Mutations in a nanobody against an Ornithobacterium rhinotracheale transcriptional regulator

Target, a transcriptional regulator from O. rhinotracheale, or possibly one domain of it: MKTITKQKSKFKVGERVLISPEVTHKENWIEGVVIDVEDNPFVGFVISAETKDENIYFEKEYLFKKINE

Starting nanobody (VHH): QVQLVESGGGLVRPGGSLRLSCAASGSISDLLLVGWYRQAPGKQRELVARIFRAGYLRYADSVKGRFTISRDNAKNAVYLQMNSLKPEDTAVYYCNAIRRGDTLDEYWGQGTQVTVSS

The predicted pose of the binder on its target:
């Protein structure tokens, strides 16, 4: 039996995450909430996150990290 | 290029209801988010509600429990159901959308007036 199983991102919509300074151009990692997870066929997972000041940042999955694992 | 046209504004008494509609040119399923902002005279424009492509919702604290944002991808429209309206809700309401491509492209409608008054 064959099944087609989509890979899953390590992040979920609604999750608090840290956003890399490489994305935000700020001094430190800053907190946001994941608002979108896209499985892009060319670059893999693209995470979009919103910060408290309503800015939205999106980039490849490796530029985000878990707050408390 | 996305064009947004609001409708459904008007005059209503306190405690009343209105439903705002935002029609988009092009598919709203491709937009990262669609939402509503409002601006009262002499005040800064503020977020009212957003609906994200993945279904995540965000509301301003002042409207939680009274306003509901929804979308209909087949009709290419986003709605704001406003219940238990107060004079403080008086403002011009703007539809807003963000499309994510290589960058974030932001779009605004021209606005619709909502007036809550005796």
């Amino acid at each position: 039996m064959k099944t087609i199983t989509k890979q899953k991102s390590k992040f979920k919509v609604g999750e608090r995450v840290l956003i890399s300074p490489e994305v935000t151009h700020k001094e430190n990692w800053i907190e946001g909430v994941v608002i979108d997870v896209e499985d892009n066929p060319f670059v893999g997972f693209v995470i979009s996150a919103e910060t408290k000041d309503e800015n939205i940042y999106f980039e490849k999955e490796y530029l985000f990290k878990k707050i408390n694992e | 290029q996305v064009q947004l046209v609001e409708s459904g504004g008007g005059l209503v008494r306190p405690g009343g209801s209105l439903r705002l509609s935002c029609a988009a040119s092009g598919s709203i399923s491709d937009l990262l988010l669609v939402g509503w902002y409002r601006q009262a005279p002499g005040k800064q424009r503020e977020l009212v509600a957003r609906i994200f492509r993945a279904g995540y919702l965000r509301y301003a604290d002042s409207v939680k429990g009274r306003f509901t944002i929804s979308r209909d991808n087949a009709k290419n429209a986003v709605y704001l159901q406003m219940n238990s309206l107060k004079p403080e809700d008086t403002a011009v309401y703007y539809c807003n959308a963000i499309r994510r491509g290589d960058t974030l492209d932001e779009y605004w409608g021209q606005g619709t007036q909502v007036t809550v008054s005796s």

The site lies mostly on the target's strands, where hydrophobic V13, V33, I35, I56 and F58 sit among acidic D36, E38, E50 and E54. Numbering is sequential along each chain and follows no antibody scheme; residues belong to the binder unless marked as the target's. All structures and binding effects described here are computed, and none has been measured in a laboratory.

The first design combines Y56R in CDR2 with G101R in CDR3. Y56 rests on target V13, V33 and I35, while G101 grazes target F58. Against the starting sequence, the variant wins on predicted affinity and becomes the running best. R56 keeps only target V33, and R101 remains peripheral. Elsewhere, L32 reaches target S48, L33 meets target I56, and R50 hydrogen-bonds to the backbone of target E54. Added positive charge may suit the acidic site, although neither new arginine forms a salt bridge.

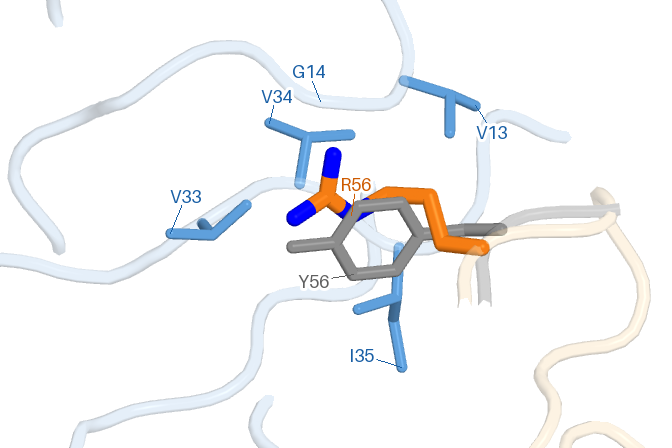
Y56R beside target V13, V33 and I35, with the old side chain gray, the new one orange and target residues blue. In every panel, a dashed line is a polar contact in that particular model; the description keeps to bonds found in a majority of the models.

The next design pairs R56Y with L104F in CDR3. R56 touches target V33, and L104 lies against target I56 and F58. Once both are in the sequence, predicted affinity is far lower. The variant cannot be placed reliably on the target, so contacts offer no explanation.

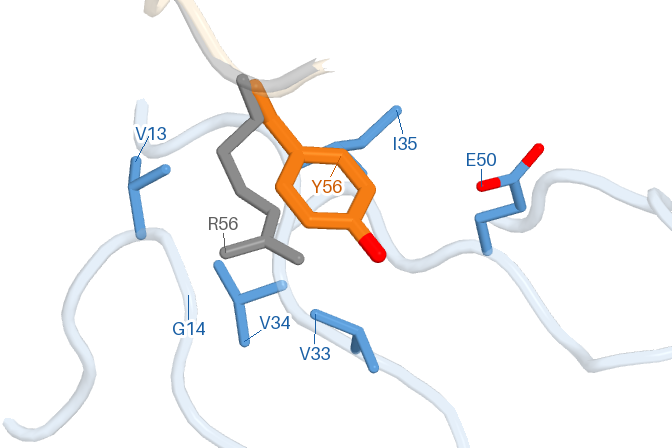
R56Y near target V13, G14, V33 and I35.

L104F is then made alone, replacing the leucine that covers target I56 and F58. If tested, it is expected to come out far behind the running best. F104 touches the same residues, which suggests that this patch accommodates a branched aliphatic side chain better than a larger, rigid ring.

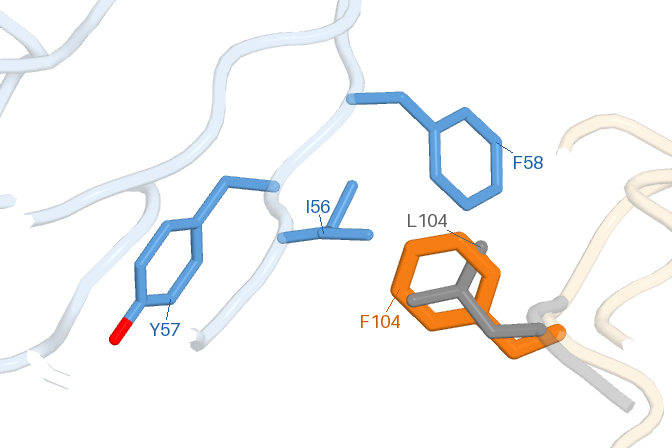
L104F beside target I56, Y57 and F58.

F52L and R53Y alter neighbors in CDR2, where F52 lies on target I35 and E50 and R53 forms a salt bridge with target D36. The variant is predicted to bind the target much worse. No dependable binding mode emerges; losing the ring, the charge or both could be responsible.

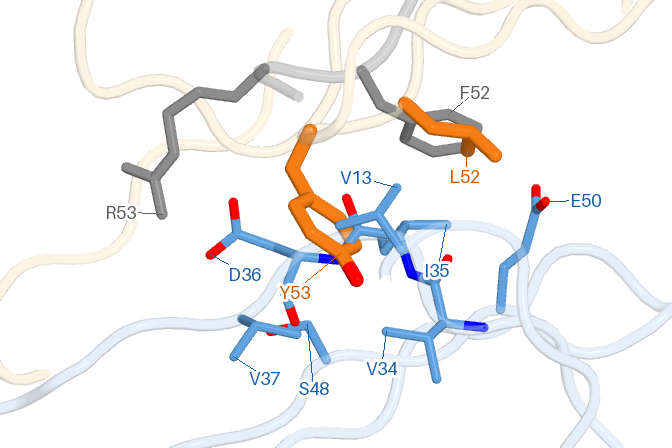
F52L and R53Y overlaid on the running best's pose, near target I35, D36 and E50.

F52N and R53I replace the same partners of target I35, E50 and D36. With these mutations, predicted affinity falls steeply. The binder's placement is again uncertain. Asparagine plausibly offers too little hydrophobic surface, and isoleucine cannot pair with an aspartate's charge.

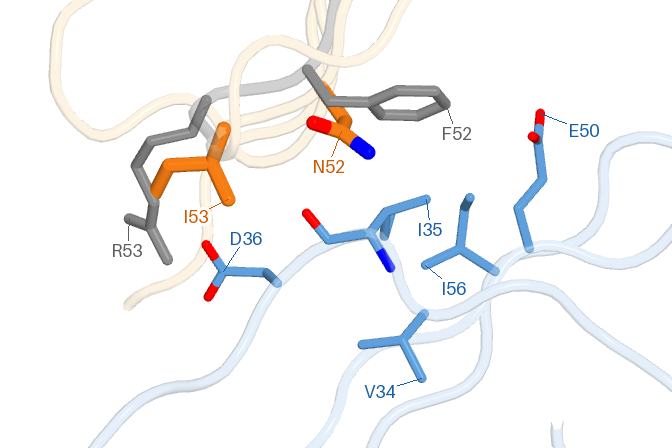
F52N and R53I overlaid on the running best's pose, near target I35, D36 and E50.

L33G in CDR1 removes a side chain touching target I56, while R101K changes one that brushes target F58. The variant ties on predicted affinity with the running best, which is retained. G33 makes no persistent contact and R50 loses its hydrogen bond to target E54, but F52 now reaches target I56, perhaps compensating.

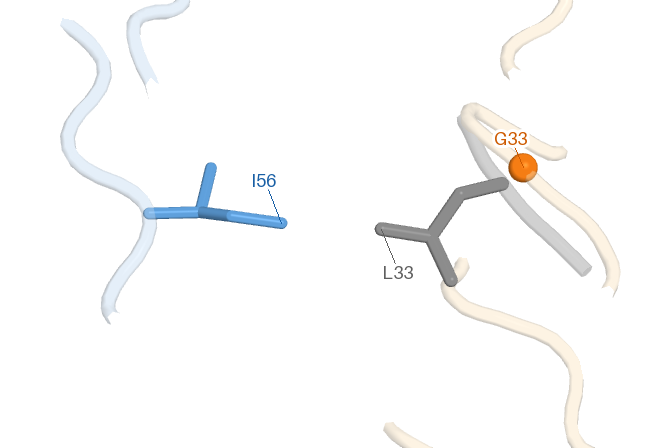
L33G beside target I56.

R100S and D102A both lie in CDR3. R100 forms salt bridges with target D36 and E38, hydrogen-bonds to target S48 and rests on target F58, which D102 only skims. Once these mutations are in place, affinity is predicted to be lower. S100 keeps just the contact with target F58, A102 stays marginal, and R50 gains target I56. The lost polar network is the likeliest cause, though the mutations are not separated.

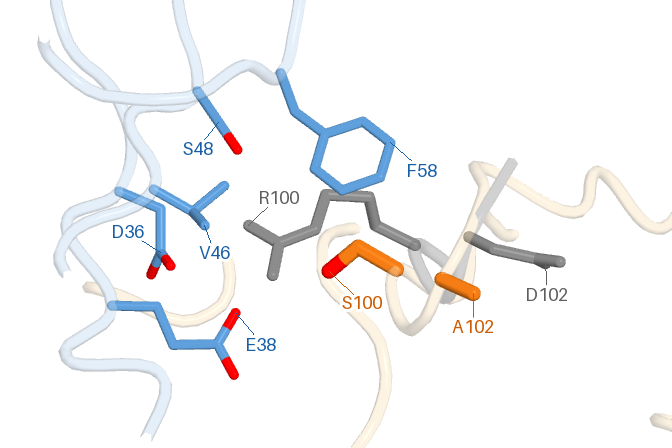
R100S and D102A with target D36, E38, S48 and F58.

F52H puts a smaller, polar ring in place of the phenyl that meets target I35 and E50. In a test, it would be expected to trail the running best by a wide margin. The binder shifts, with H52 touching target I35, D36 and I56 and hydrogen-bonding to target S48. L32 leaves target I35, D36 and S48 to join L33 on target F58, while R53 reaches target E38. Phenylalanine seems to help seat the binder, and the new contacts apparently do not make up for it.

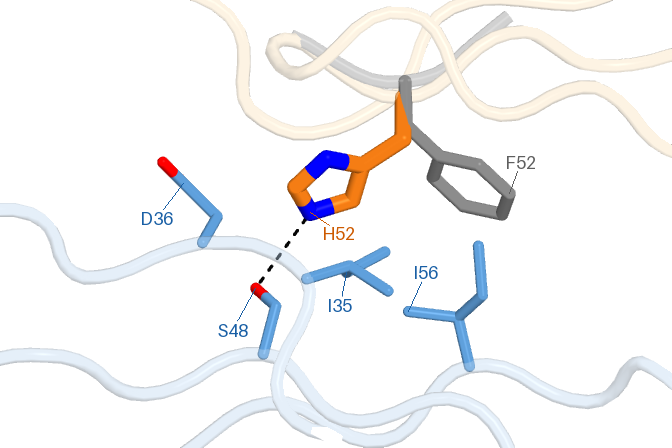
F52H with target I35, D36, S48 and I56, the earlier binder overlaid on the new pose.

L32N changes a CDR1 residue lying on target I35, D36 and S48, and R100Y replaces the arginine paired with target D36 and E38. This variant is modelled as binding far worse. It has no reliable pose, but a weaker hydrophobic contact and the missing charge may both contribute.

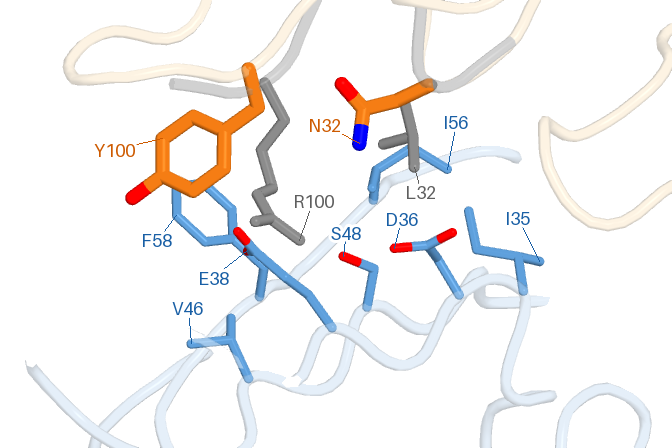
L32N and R100Y overlaid on the running best's pose, near target I35, D36, E38 and F58.

L32M alters the same leucine, together with R58Q in CDR2. R58 lies along target E50, forms a salt bridge with it and hydrogen-bonds to the backbone of target K52. With this pair, computed affinity drops sharply. The complex is too uncertain to interpret, although neutral glutamine could not preserve the salt bridge.

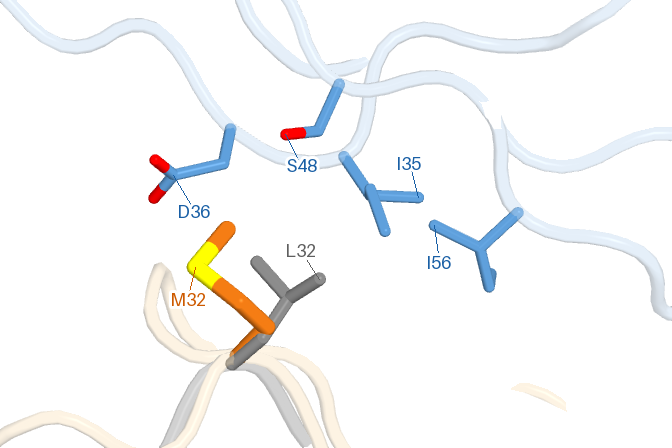
L32M near target I35, D36, S48 and I56.

F52V and R58N replace the ring on target I35 and the arginine paired with target E50. Against the running best, the variant loses heavily on predicted affinity. No convincing arrangement is found. Both side chains are shorter and a charge is gone, so packing and attraction may suffer together.

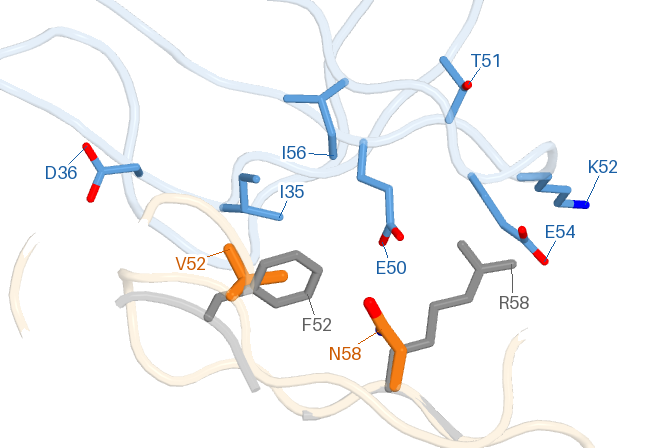
F52V and R58N overlaid on the running best's pose, near target I35, E50 and K52.

D102H and T103V change CDR3 residues that only graze target F58. Once they are in the sequence, predicted affinity is higher, and both pass into the running best. H102 and V103 remain marginal, so contacts do not explain the gain. Removing a negative charge near an acidic surface might help, as might a change in the loop's preferred shape.

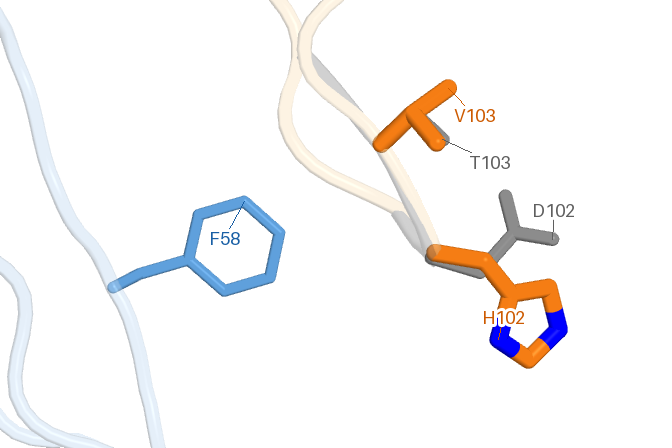
D102H and T103V beside target F58.

R58K replaces an arginine that now hydrogen-bonds to the backbone of target T51 and K52 while engaging target E50. If tested, it is predicted to finish far behind the running best. K58 keeps the salt bridge but neither the packing nor the backbone bonds. L33 also leaves target I56, and framework Y37 and CDR2 R50 lose hydrogen bonds to target E54. Charge alone appears insufficient: arginine's flat guanidinium group can span acceptors that lysine's amine cannot.

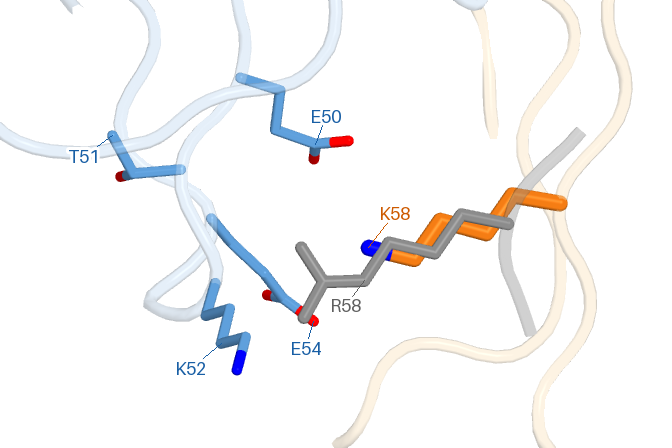
R58K with target E50, T51, K52 and E54.

R58K is next combined with L104P, changing the partners of target E50 and of target I56 and F58, respectively. The variant is expected to bind much more weakly. Its position on the target is unresolved. Proline may distort CDR3, but the lysine mutation is already costly alone.

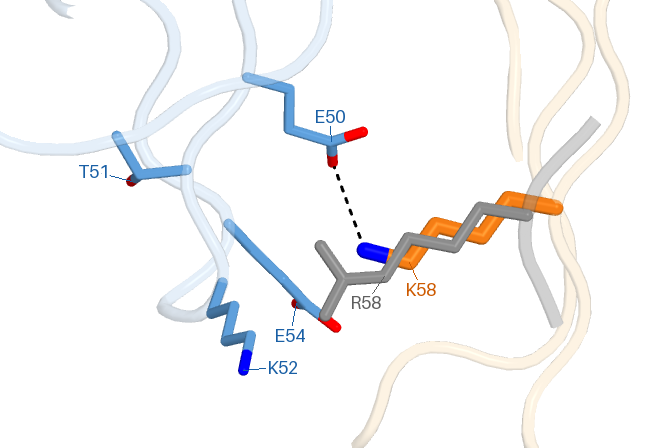
R58K, in the design with L104P, near target E50, T51, K52 and E54.

L33M replaces the CDR1 leucine that touches target I56. With it, predicted affinity rises, and this design becomes the running best. M33 has no lasting target contact, while F52 gains target I56. The benefit may be indirect, though the same F52 contact appears in the G33 design that only ties, so it is not a full explanation.

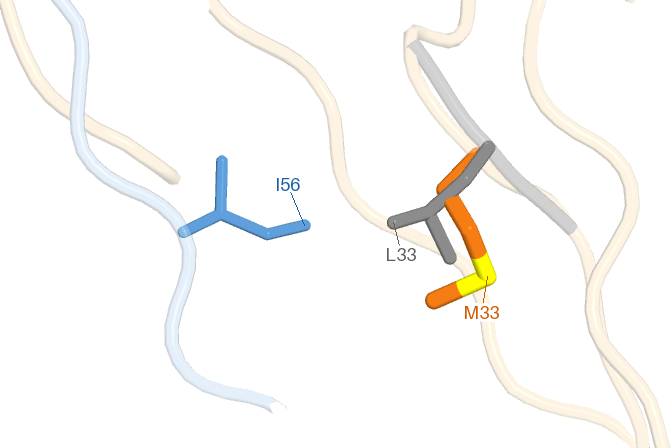
L33M beside target I56.

R56Y and R101G restore the starting residues at positions where R56 touches target G14 and V33 and R101 skims target F58. The variant ties on predicted affinity with the running best, so the arginines stay. Y56 keeps those contacts and adds target I35, G101 remains peripheral, and L32 reaches target I56. The earlier advantage of the arginine pair thus seems to depend on the surrounding sequence.

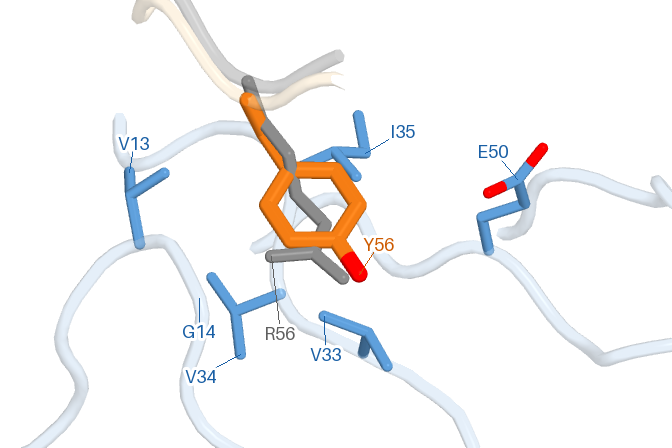
R56Y with target G14, V33 and I35.

The best design overall carries L33M, Y56R, G101R, D102H and T103V. Its interface is modelled with confidence, and it is predicted to bind far better than the starting nanobody.

Final sequence: QVQLVESGGGLVRPGGSLRLSCAASGSISDLLMVGWYRQAPGKQRELVARIFRAGRLRYADSVKGRFTISRDNAKNAVYLQMNSLKPEDTAVYYCNAIRRRHVLDEYWGQGTQVTVSS

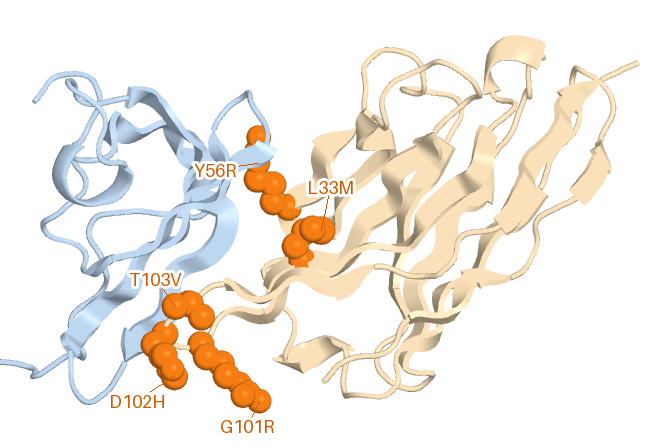
The final complex, with the target pale blue, the binder pale orange and side chains that differ from the start as orange spheres.

For this target, the predictions favor arginines facing the acidic residues, around closely fitted hydrophobic contacts. The clearest preferences, each isolated by a single mutation, are R58 against target E50 and the nearby backbone, F52 on target I35, E50 and I56, and L104 on target I56 and F58. Paired mutations also support keeping R100 at target D36 and E38, R53 at target D36, and L32 on target I35. There is more freedom at binder positions 33, 56 and 101 to 103, where M33 and the H102/V103 pair are favored. The predictions argue against removing the salt-bridging arginines, and against even seemingly conservative replacements at the main contacts: lysine at binder position 58, histidine at 52 or phenylalanine at 104.